# Side chains at the interface of a minibinder and a DUF4440 protein

Our target is a DUF4440 domain-containing protein from Actinomycetes, and the sequence we work with may be just one domain of it.

Here is the target: MTDRDAVVAAQQRFDDAELRDDRAALDDLIDADFLSIGPKGFVLDKAQWIARHDHFRYHELDVDEMDVRLYPSAAIVRCVQRNHADSSGHDVRIATRVSQTWVQRDGAWRIAGIQFSPLADA

The binding site spreads over strands, neighboring loops and a short helical stretch, mixing hydrophobic patches with charged residues.

Here is our starting minibinder, 64 residues long: MSEDEFTYEEMLAALDAEEPSFIEFVGWAMLGADPSQIKTEEEREAFKRPAREFIREQEAEEEQ

Computed backbone of the complex, before any changes:
Amino acid sequence: MTDRDAVVAAQQRFDDAELRDDRAALDDLIDADFLSIGPKGFVLDKAQWIARHDHFRYHELDVDEMDVRLYPSAAIVRCVQRNHADSSGHDVRIATRVSQTWVQRDGAWRIAGIQFSPLADA
Amino acid sequence: MSEDEFTYEEMLAALDAEEPSFIEFVGWAMLGADPSQIKTEEEREAFKRPAREFIREQEAEEEQ
Repeated sequence: MTDRDAVVAAQQRFDDAELRDDRAALDDLIDADFLSIGPKGFVLDKAQWIARHDHFRYHELDVDEMDVRLYPSAAIVRCVQRNHADSSGHDVRIATRVSQTWVQRDGAWRIAGIQFSPLADA
Repeated sequence: MSEDEFTYEEMLAALDAEEPSFIEFVGWAMLGADPSQIKTEEEREAFKRPAREFIREQEAEEEQ
């Protein structure tokens, strides 16, 4: 398995865990130093990111245009996400361009950052 | 495009009233932020301003 294949598998496992609210898998995949950056610059840490599933639940999570860039012990995975979700009782559909930073620690890939930019509807 | 029965005016009213369910929706879905972290008036305004901008931007896009 190449490093690229390992990163793609890790990203797919992360997306599946997000879709299924698999908190044990998320705890394993998310780096202790993880931060998310929302579309207006707000930040969540690892504990907050996992806890957001108490308030935000995916019904569908579609990933397109995946681009993987490898560096020594790091990778950046960019994609377009389109989702259908419930957020605190509200039905939502969101489309974003996403950049995800993966780091390799102790032979395992862990996500250390995720940043969202809204897609323009046109 | 609204996906439920709320008008944009109703959303802005819910935001101004700080309706608890709507505040959680704004934080987690709209902003990617944890609304429980908001403690001061300054923090409250920093939260509500970008939310109001999102709602206004969606309203403008749908009026075309």

The binder's second helix lays Phe25 against the target's His90 and Val92, Trp28 against its Leu44, Arg52 and His55, and Leu31 against its Lys40 and Phe42. The third helix runs past target Lys40 toward target Asp121.

Keep in mind that every structure and binding outcome here is computed rather than measured. Each candidate edits the binder and is compared with the running best, which at first is the starting design.

## 1. Ser21→Glu/Phe25→Arg

We begin in the second helix, where Ser21 hydrogen-bonds to the backbone of target Ser88, and Phe25 rests against target Ser87, His90 and Val92. With glutamate and arginine in their places, we get a poorer predicted binder. No reliable binding arrangement emerges. Losing the aromatic ring may be costly, but this candidate cannot separate the two edits.

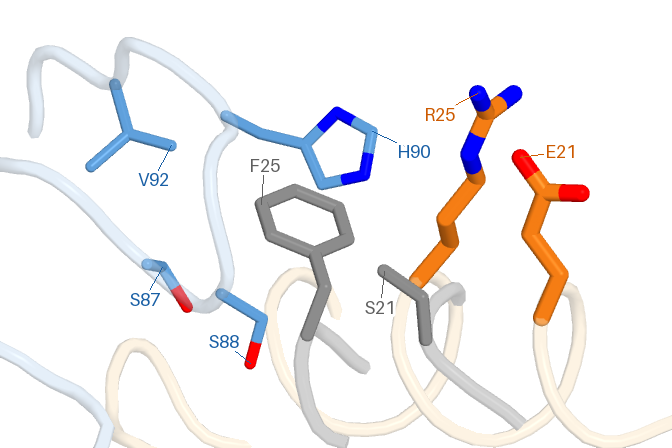
Ser21→Glu/Phe25→Arg, with old side chains in gray, new ones in orange, and target Ser87, Ser88, His90 and Val92 in blue. The close-ups each come from a single predicted structure, whose polar contacts are dashed; the discussion ignores those that don't recur across predictions.

## 2. Phe47→Val

Phe47, in the third helix, only grazes target Phe42. With valine there, the candidate is predicted to bind more weakly, and its placement becomes uncertain. So light a contact hardly explains that; perhaps the ring also supports the binder's own fold.

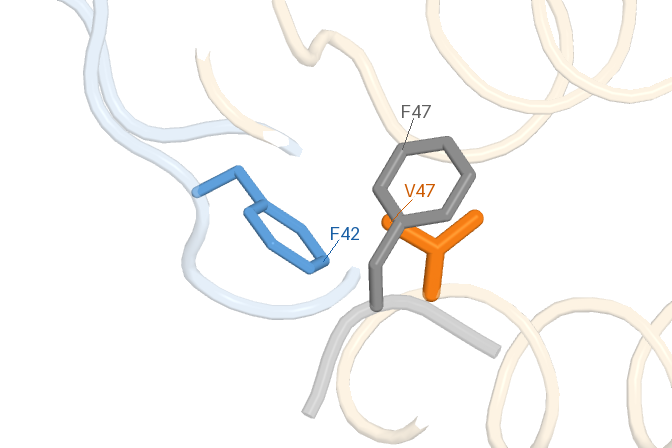
Phe47→Val beside target Phe42.

## 3. Glu57→Trp

Further along that helix, Glu57 just brushes target Lys40, and we try tryptophan. The edit is predicted to be harmful, leaving no dependable model of the complex. An acid probably suits the nearby lysine better than a bulky, uncharged ring does.

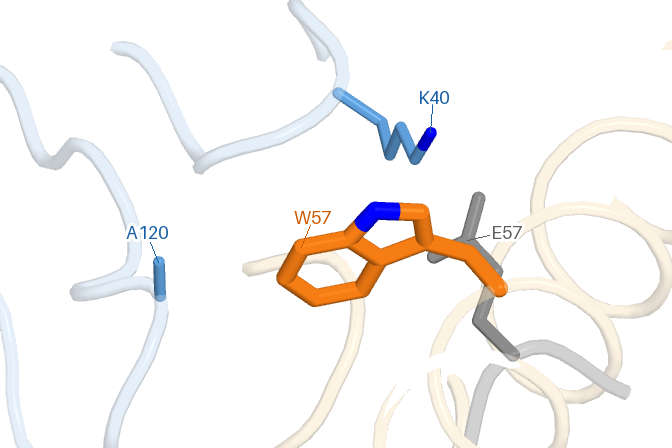
Glu57→Trp with target Lys40 and Ala120.

## 4. Glu61→Leu

Near the end of the third helix, Glu61 sits close to another negative charge, target Asp121. With leucine instead, the candidate is predicted to bind far more tightly and becomes the running best.

Leu61 settles against target Leu119. Elsewhere, binder Met11 now meets target Val92, and binder Phe25 reaches target Phe56 and Ala85. The likely benefit is twofold: a repulsion disappears, and a hydrophobic contact replaces it. We carry Leu61 forward.

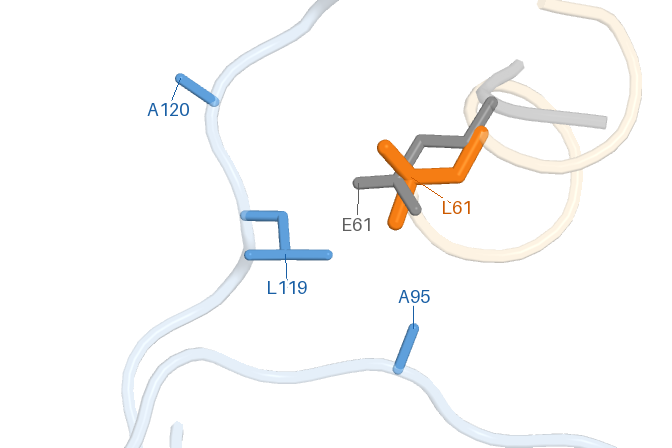
Glu61→Leu with target Ala95, Leu119 and Ala120, the old binder laid onto the new pose.

## 5. Asp4→Lys

Now we reverse a charge in the binder's opening loop, where Asp4 has no lasting contact with the target. This is a much poorer predicted binder.

Lys4 finds no steady partner either. Binder Glu24 moves its hydrogen bond from target His55 to Ser88, and binder Leu61 gains target Ala120, while the binder's Met11 and Phe25 lose target Val92 and Phe56, respectively. That lost packing may matter, though how the edit causes it is unclear.

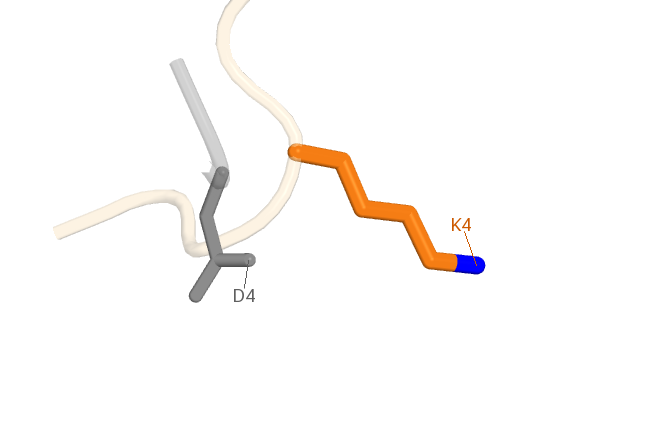
Asp4→Lys, the old binder laid onto the new pose, with no target residue near enough to draw.

## 6. Glu3→Ser

Next door, we put serine in place of Glu3, which lay near target Asp91 at the start but holds no steady contact in the running best. The candidate is expected to be a far weaker binder. Ser3 hydrogen-bonds to the backbone of target Asp91, while binder Glu24 loses its bond to target His55. That exchange does not readily explain so large a drop.

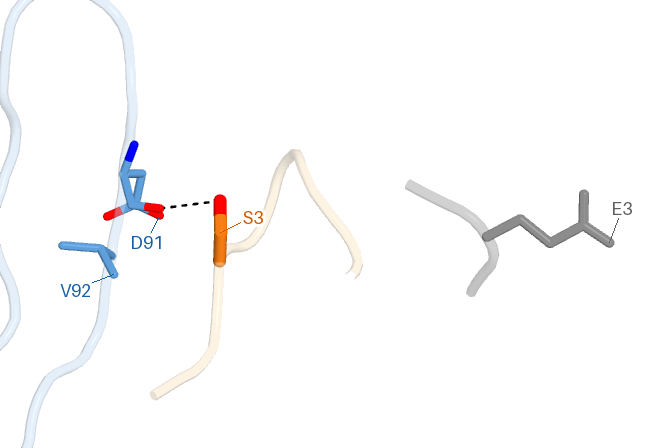
Glu3→Ser with target Asp91 and Val92, the old binder laid onto the new pose.

## 7. Met11→Trp

In the first helix, Met11 leans on target Val92. Changing it to tryptophan is predicted to be harmful. Trp11 touches the same valine and adds no partner, so the contacts give no clear reason. A flexible methionine may simply fit more easily.

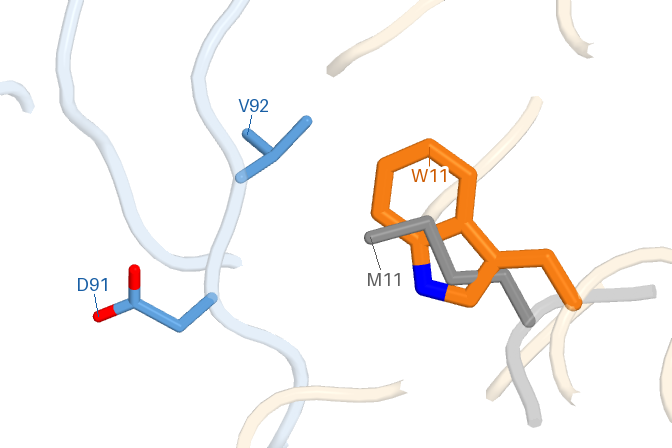
Met11→Trp near target Asp91 and Val92.

## 8. Leu61→Lys

We return to Leu61, which lies against target Leu119, and try lysine. The candidate is predicted to bind much more weakly and cannot be placed with confidence. You might expect a positive charge to suit target Asp121, yet leucine outperforms both glutamate and lysine. That suggests this position rewards hydrophobic packing.

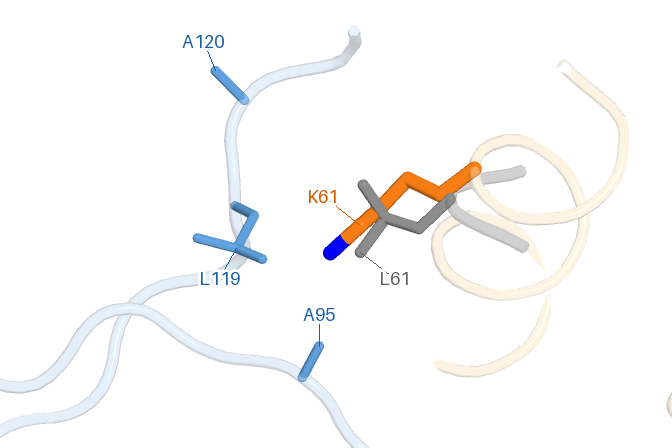
Leu61→Lys with target Ala95, Leu119 and Ala120, the variant laid onto the earlier design's pose.

## 9. Phe22→Tyr

Phe22, in the second helix, sits against target His90, and tyrosine adds just a hydroxyl group. The result is a poorer predicted binder. Tyr22 keeps the histidine contact, and binder Phe54 even gains one with target Lys40. The contacts leave this unexplained, although the hydroxyl may lack a good partner.

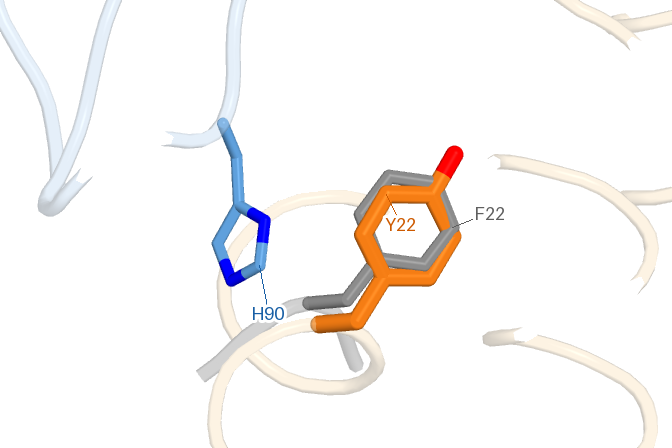
Phe22→Tyr beside target His90.

## 10. Leu31→Phe

Late in the second helix, Leu31 nestles against target Lys40 and Phe42. With phenylalanine, the candidate is expected to be a much weaker binder. The prediction settles on no convincing complex, possibly because the larger, rigid ring overfills the space.

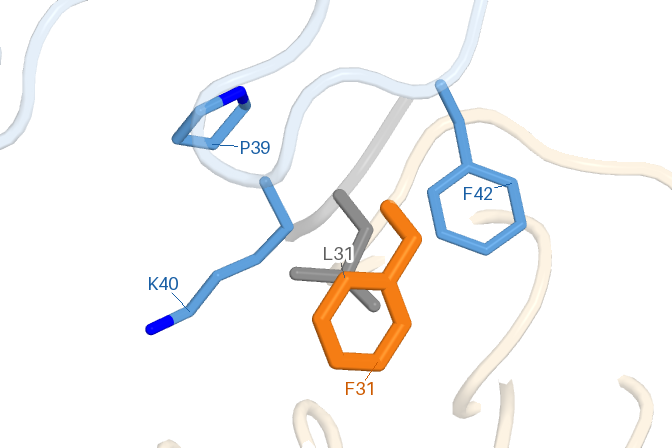
Leu31→Phe with target Pro39, Lys40 and Phe42.

## 11. Trp28→Met

Look now at Trp28, which touches target Leu44, Gln48, Arg52, His55 and Phe56, and also hydrogen-bonds to that histidine. Substituting methionine is predicted to be very harmful, and the binder's position becomes uncertain. Methionine is hydrophobic too, but it presumably cannot replace the broad indole ring with its hydrogen-bond donor.

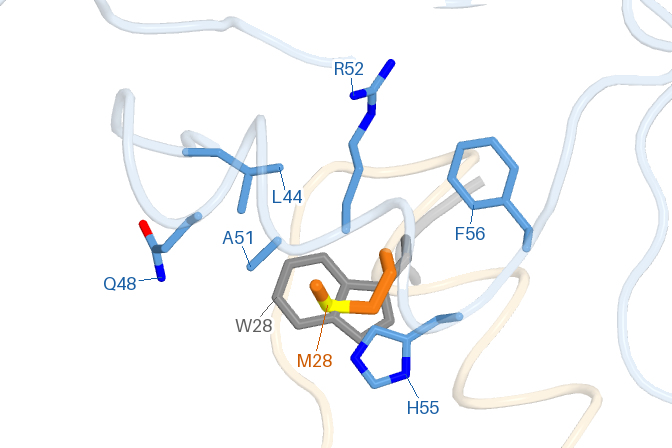
Trp28→Met among target Leu44, Gln48, Arg52, His55 and Phe56, the variant laid onto the earlier design's pose.

## 12. Leu31→Ile

Back at Leu31, against target Lys40 and Phe42, we try its isomer, isoleucine. This is a far poorer predicted binder, with no trustworthy fit to the target. Size alone cannot be the issue here. Isoleucine branches closer to the backbone, which probably alters the packing and suits the helix less well.

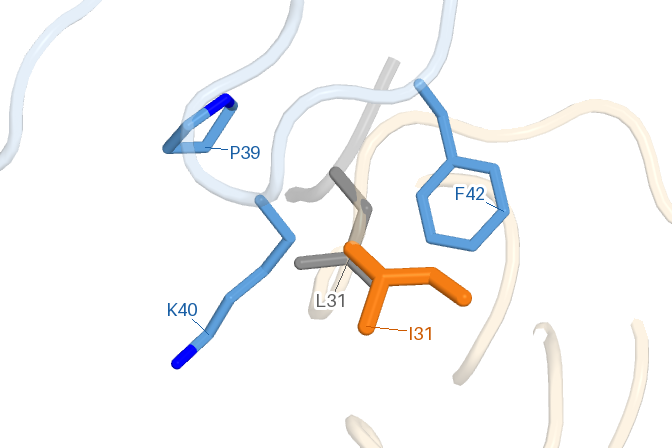
Leu31→Ile with target Pro39, Lys40 and Phe42.

## 13. Asp34→Pro

In the loop after the second helix, Asp34 hydrogen-bonds to target Gln48. With proline, the candidate is predicted to bind far more weakly, and there is no reliable complex to inspect. Proline's side chain cannot make that bond, and its ring may force the loop into an unsuitable shape.

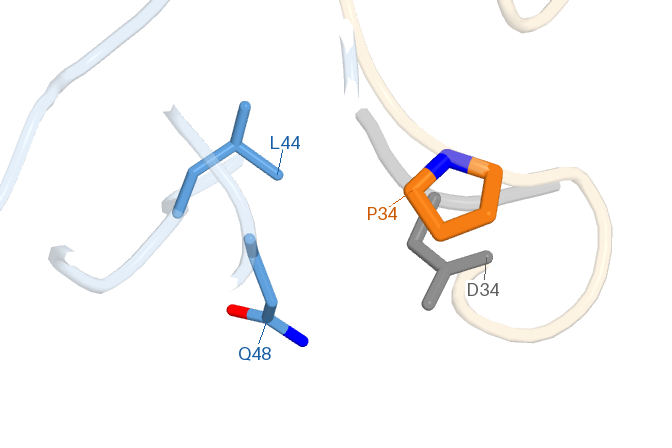
Asp34→Pro near target Leu44 and Gln48.

## 14. Trp28→His/Leu31→Ser

Here two residues become smaller and more polar: Trp28, which spans target Leu44, Gln48, Arg52, His55 and Phe56, and Leu31, which meets target Lys40 and Phe42. The pair is predicted to be very harmful, with no well-defined binding arrangement. Lost hydrophobic surface is the likely cause, though we cannot divide the effect between the edits.

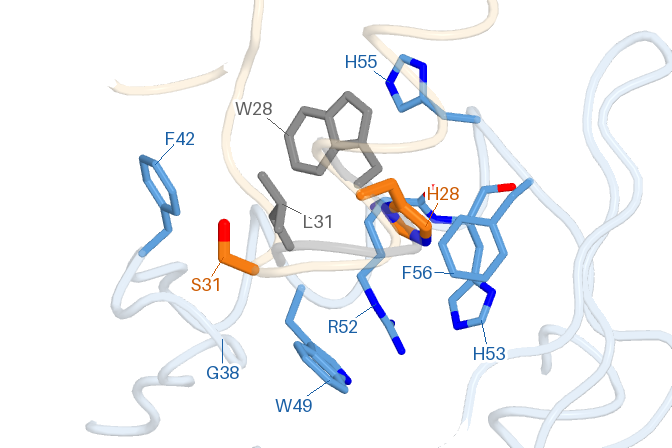
Trp28→His/Leu31→Ser with target Phe42, Arg52, His55 and Phe56, the variant laid onto the earlier design's pose.

## 15. Glu3→Ser/Asp4→Lys

Now we combine the two edits in the opening loop, where neither Glu3 nor Asp4 steadily touches the target. The candidate is a better predicted binder and becomes the running best, so both edits join Leu61.

Ser3 hydrogen-bonds to the backbone of target Asp91, and Lys4 lies against the same residue. The binder shifts: its Met1 meets target Val92 and makes a backbone hydrogen bond to target Asp121, and its Ser2 pairs backbone to backbone with target Arg93. In exchange, binder Met11 loses target Val92, and binder Phe25 loses target Phe56 and Ala85.

Remember that each edit alone is predicted to be very harmful. Perhaps both acids must go before the loop can lie comfortably beside the target's aspartate.

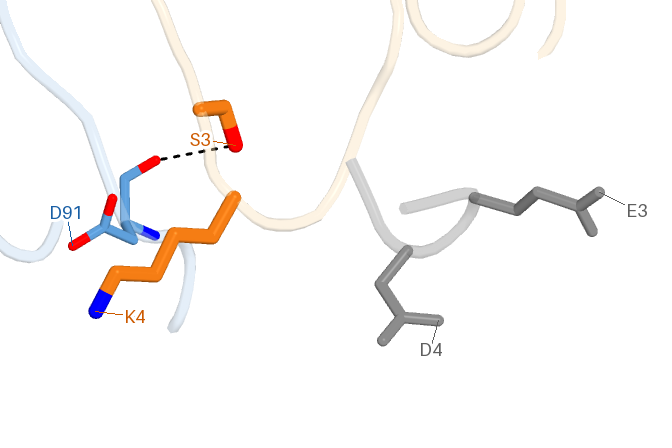
Glu3→Ser/Asp4→Lys beside target Asp91, the old binder laid onto the new pose.

## 16. Pro50→Ala

Pro50 sits within the third helix, touching target Lys40 and Phe42. With alanine, the candidate is expected to be a stronger binder, and we carry it forward as the running best.

Ala50 keeps only the lysine contact, and the binder shifts again. Its Met11, Phe22 and Phe25 pick up target Val92, His90 and Phe56, respectively, while its Met1 and Ser2 give up their recent contacts. Alanine favors helices where proline tends to strain them, so a more regular helix may seat the whole binder better.

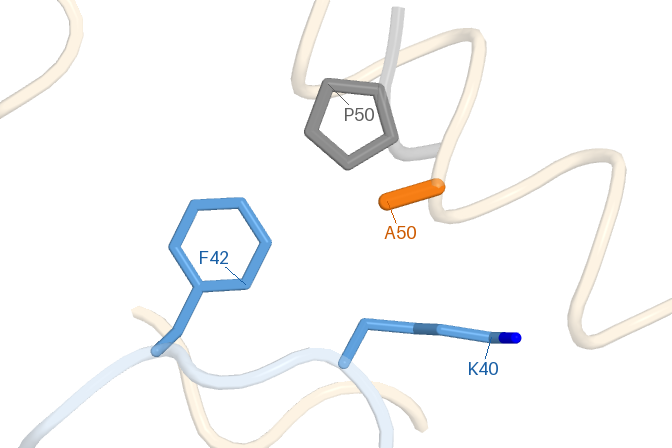
Pro50→Ala with target Lys40 and Phe42.

## 17. Gln64→His

The binder's C-terminal Gln64 hydrogen-bonds to target Asp121 and to the backbone of target Ala122, against which it also rests. Histidine here is predicted to be harmless but no improvement, so we keep glutamine. His64 only skims target Asp121, which suggests that these bonds between chain ends contribute little.

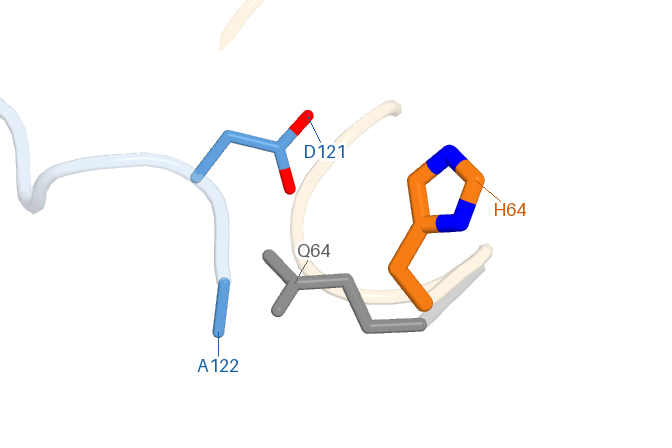
Gln64→His near target Asp121 and Ala122.

## 18. Glu59→Arg

Glu59, in the third helix, has no regular partner on the target. With arginine, the candidate is predicted to bind about as tightly, and the running best stands. Arg59 finds no partner either, so its charge probably matters little to the interface.

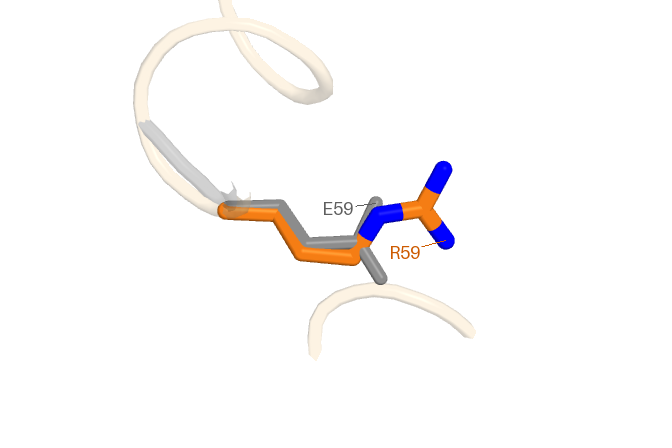
Glu59→Arg, with no target residue close enough to draw.

## 19. Ser21→Glu

Ser21 now makes only glancing contact with target His90, and we try glutamate on its own. The edit is predicted to be neutral and is not kept. Glu21 lightly touches target Ser88 and His90. This points toward Phe25→Arg as the trouble in our first candidate, although the surrounding design has changed since then.

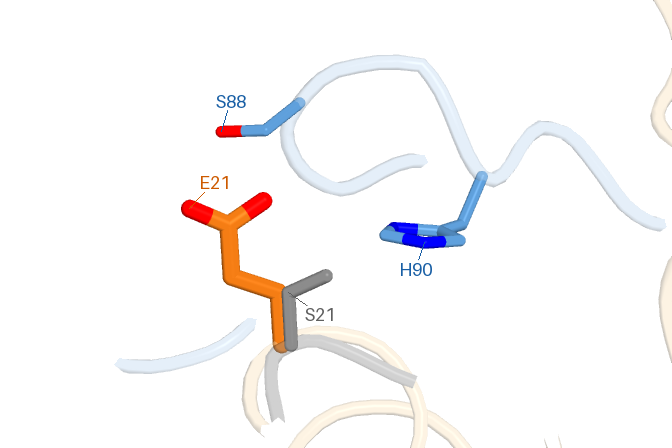
Ser21→Glu near target Ser88 and His90.

## What this target wants from a binder

The best design overall is candidate 16, carrying Glu3→Ser/Asp4→Lys/Pro50→Ala/Glu61→Leu. It is predicted to bind far more tightly than the start, and its interface is modelled with confidence.

Here is its sequence: MSSKEFTYEEMLAALDAEEPSFIEFVGWAMLGADPSQIKTEEEREAFKRAAREFIREQEALEEQ

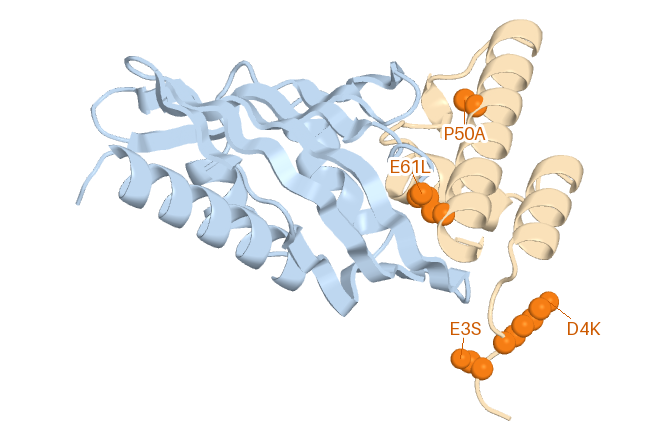
The whole final complex, with the target in pale blue, the binder in pale orange, and side chains that differ from the start as orange spheres.

The predictions favor a closely fitted hydrophobic face on the binder's second helix. That means tryptophan at 28 for the patch around target Leu44, His55 and Phe56, and leucine specifically at 31 for target Lys40 and Phe42. It also means phenylalanines at 22 and 25 by target His90, supported by the first helix's Met11 on target Val92.

Along the third helix, they favor phenylalanine at 47, alanine over proline at 50, and leucine at 61 against target Leu119. In the final model, binder Glu53 and Glu57 form salt bridges with target Lys40, while binder Phe54 covers target Pro39, Lys40, Ile94 and Thr96. Near target Asp91, the binder's Ser3 and Lys4 are favored only as a pair.

The predictions argue against either charge at binder position 61, tryptophan at 11 or 57, proline at 34, and the tested changes of size or shape at 28 and 31, even conservative ones. Binder positions 21, 59 and 64 tolerate the edits tried, so that is where you appear to have the most freedom.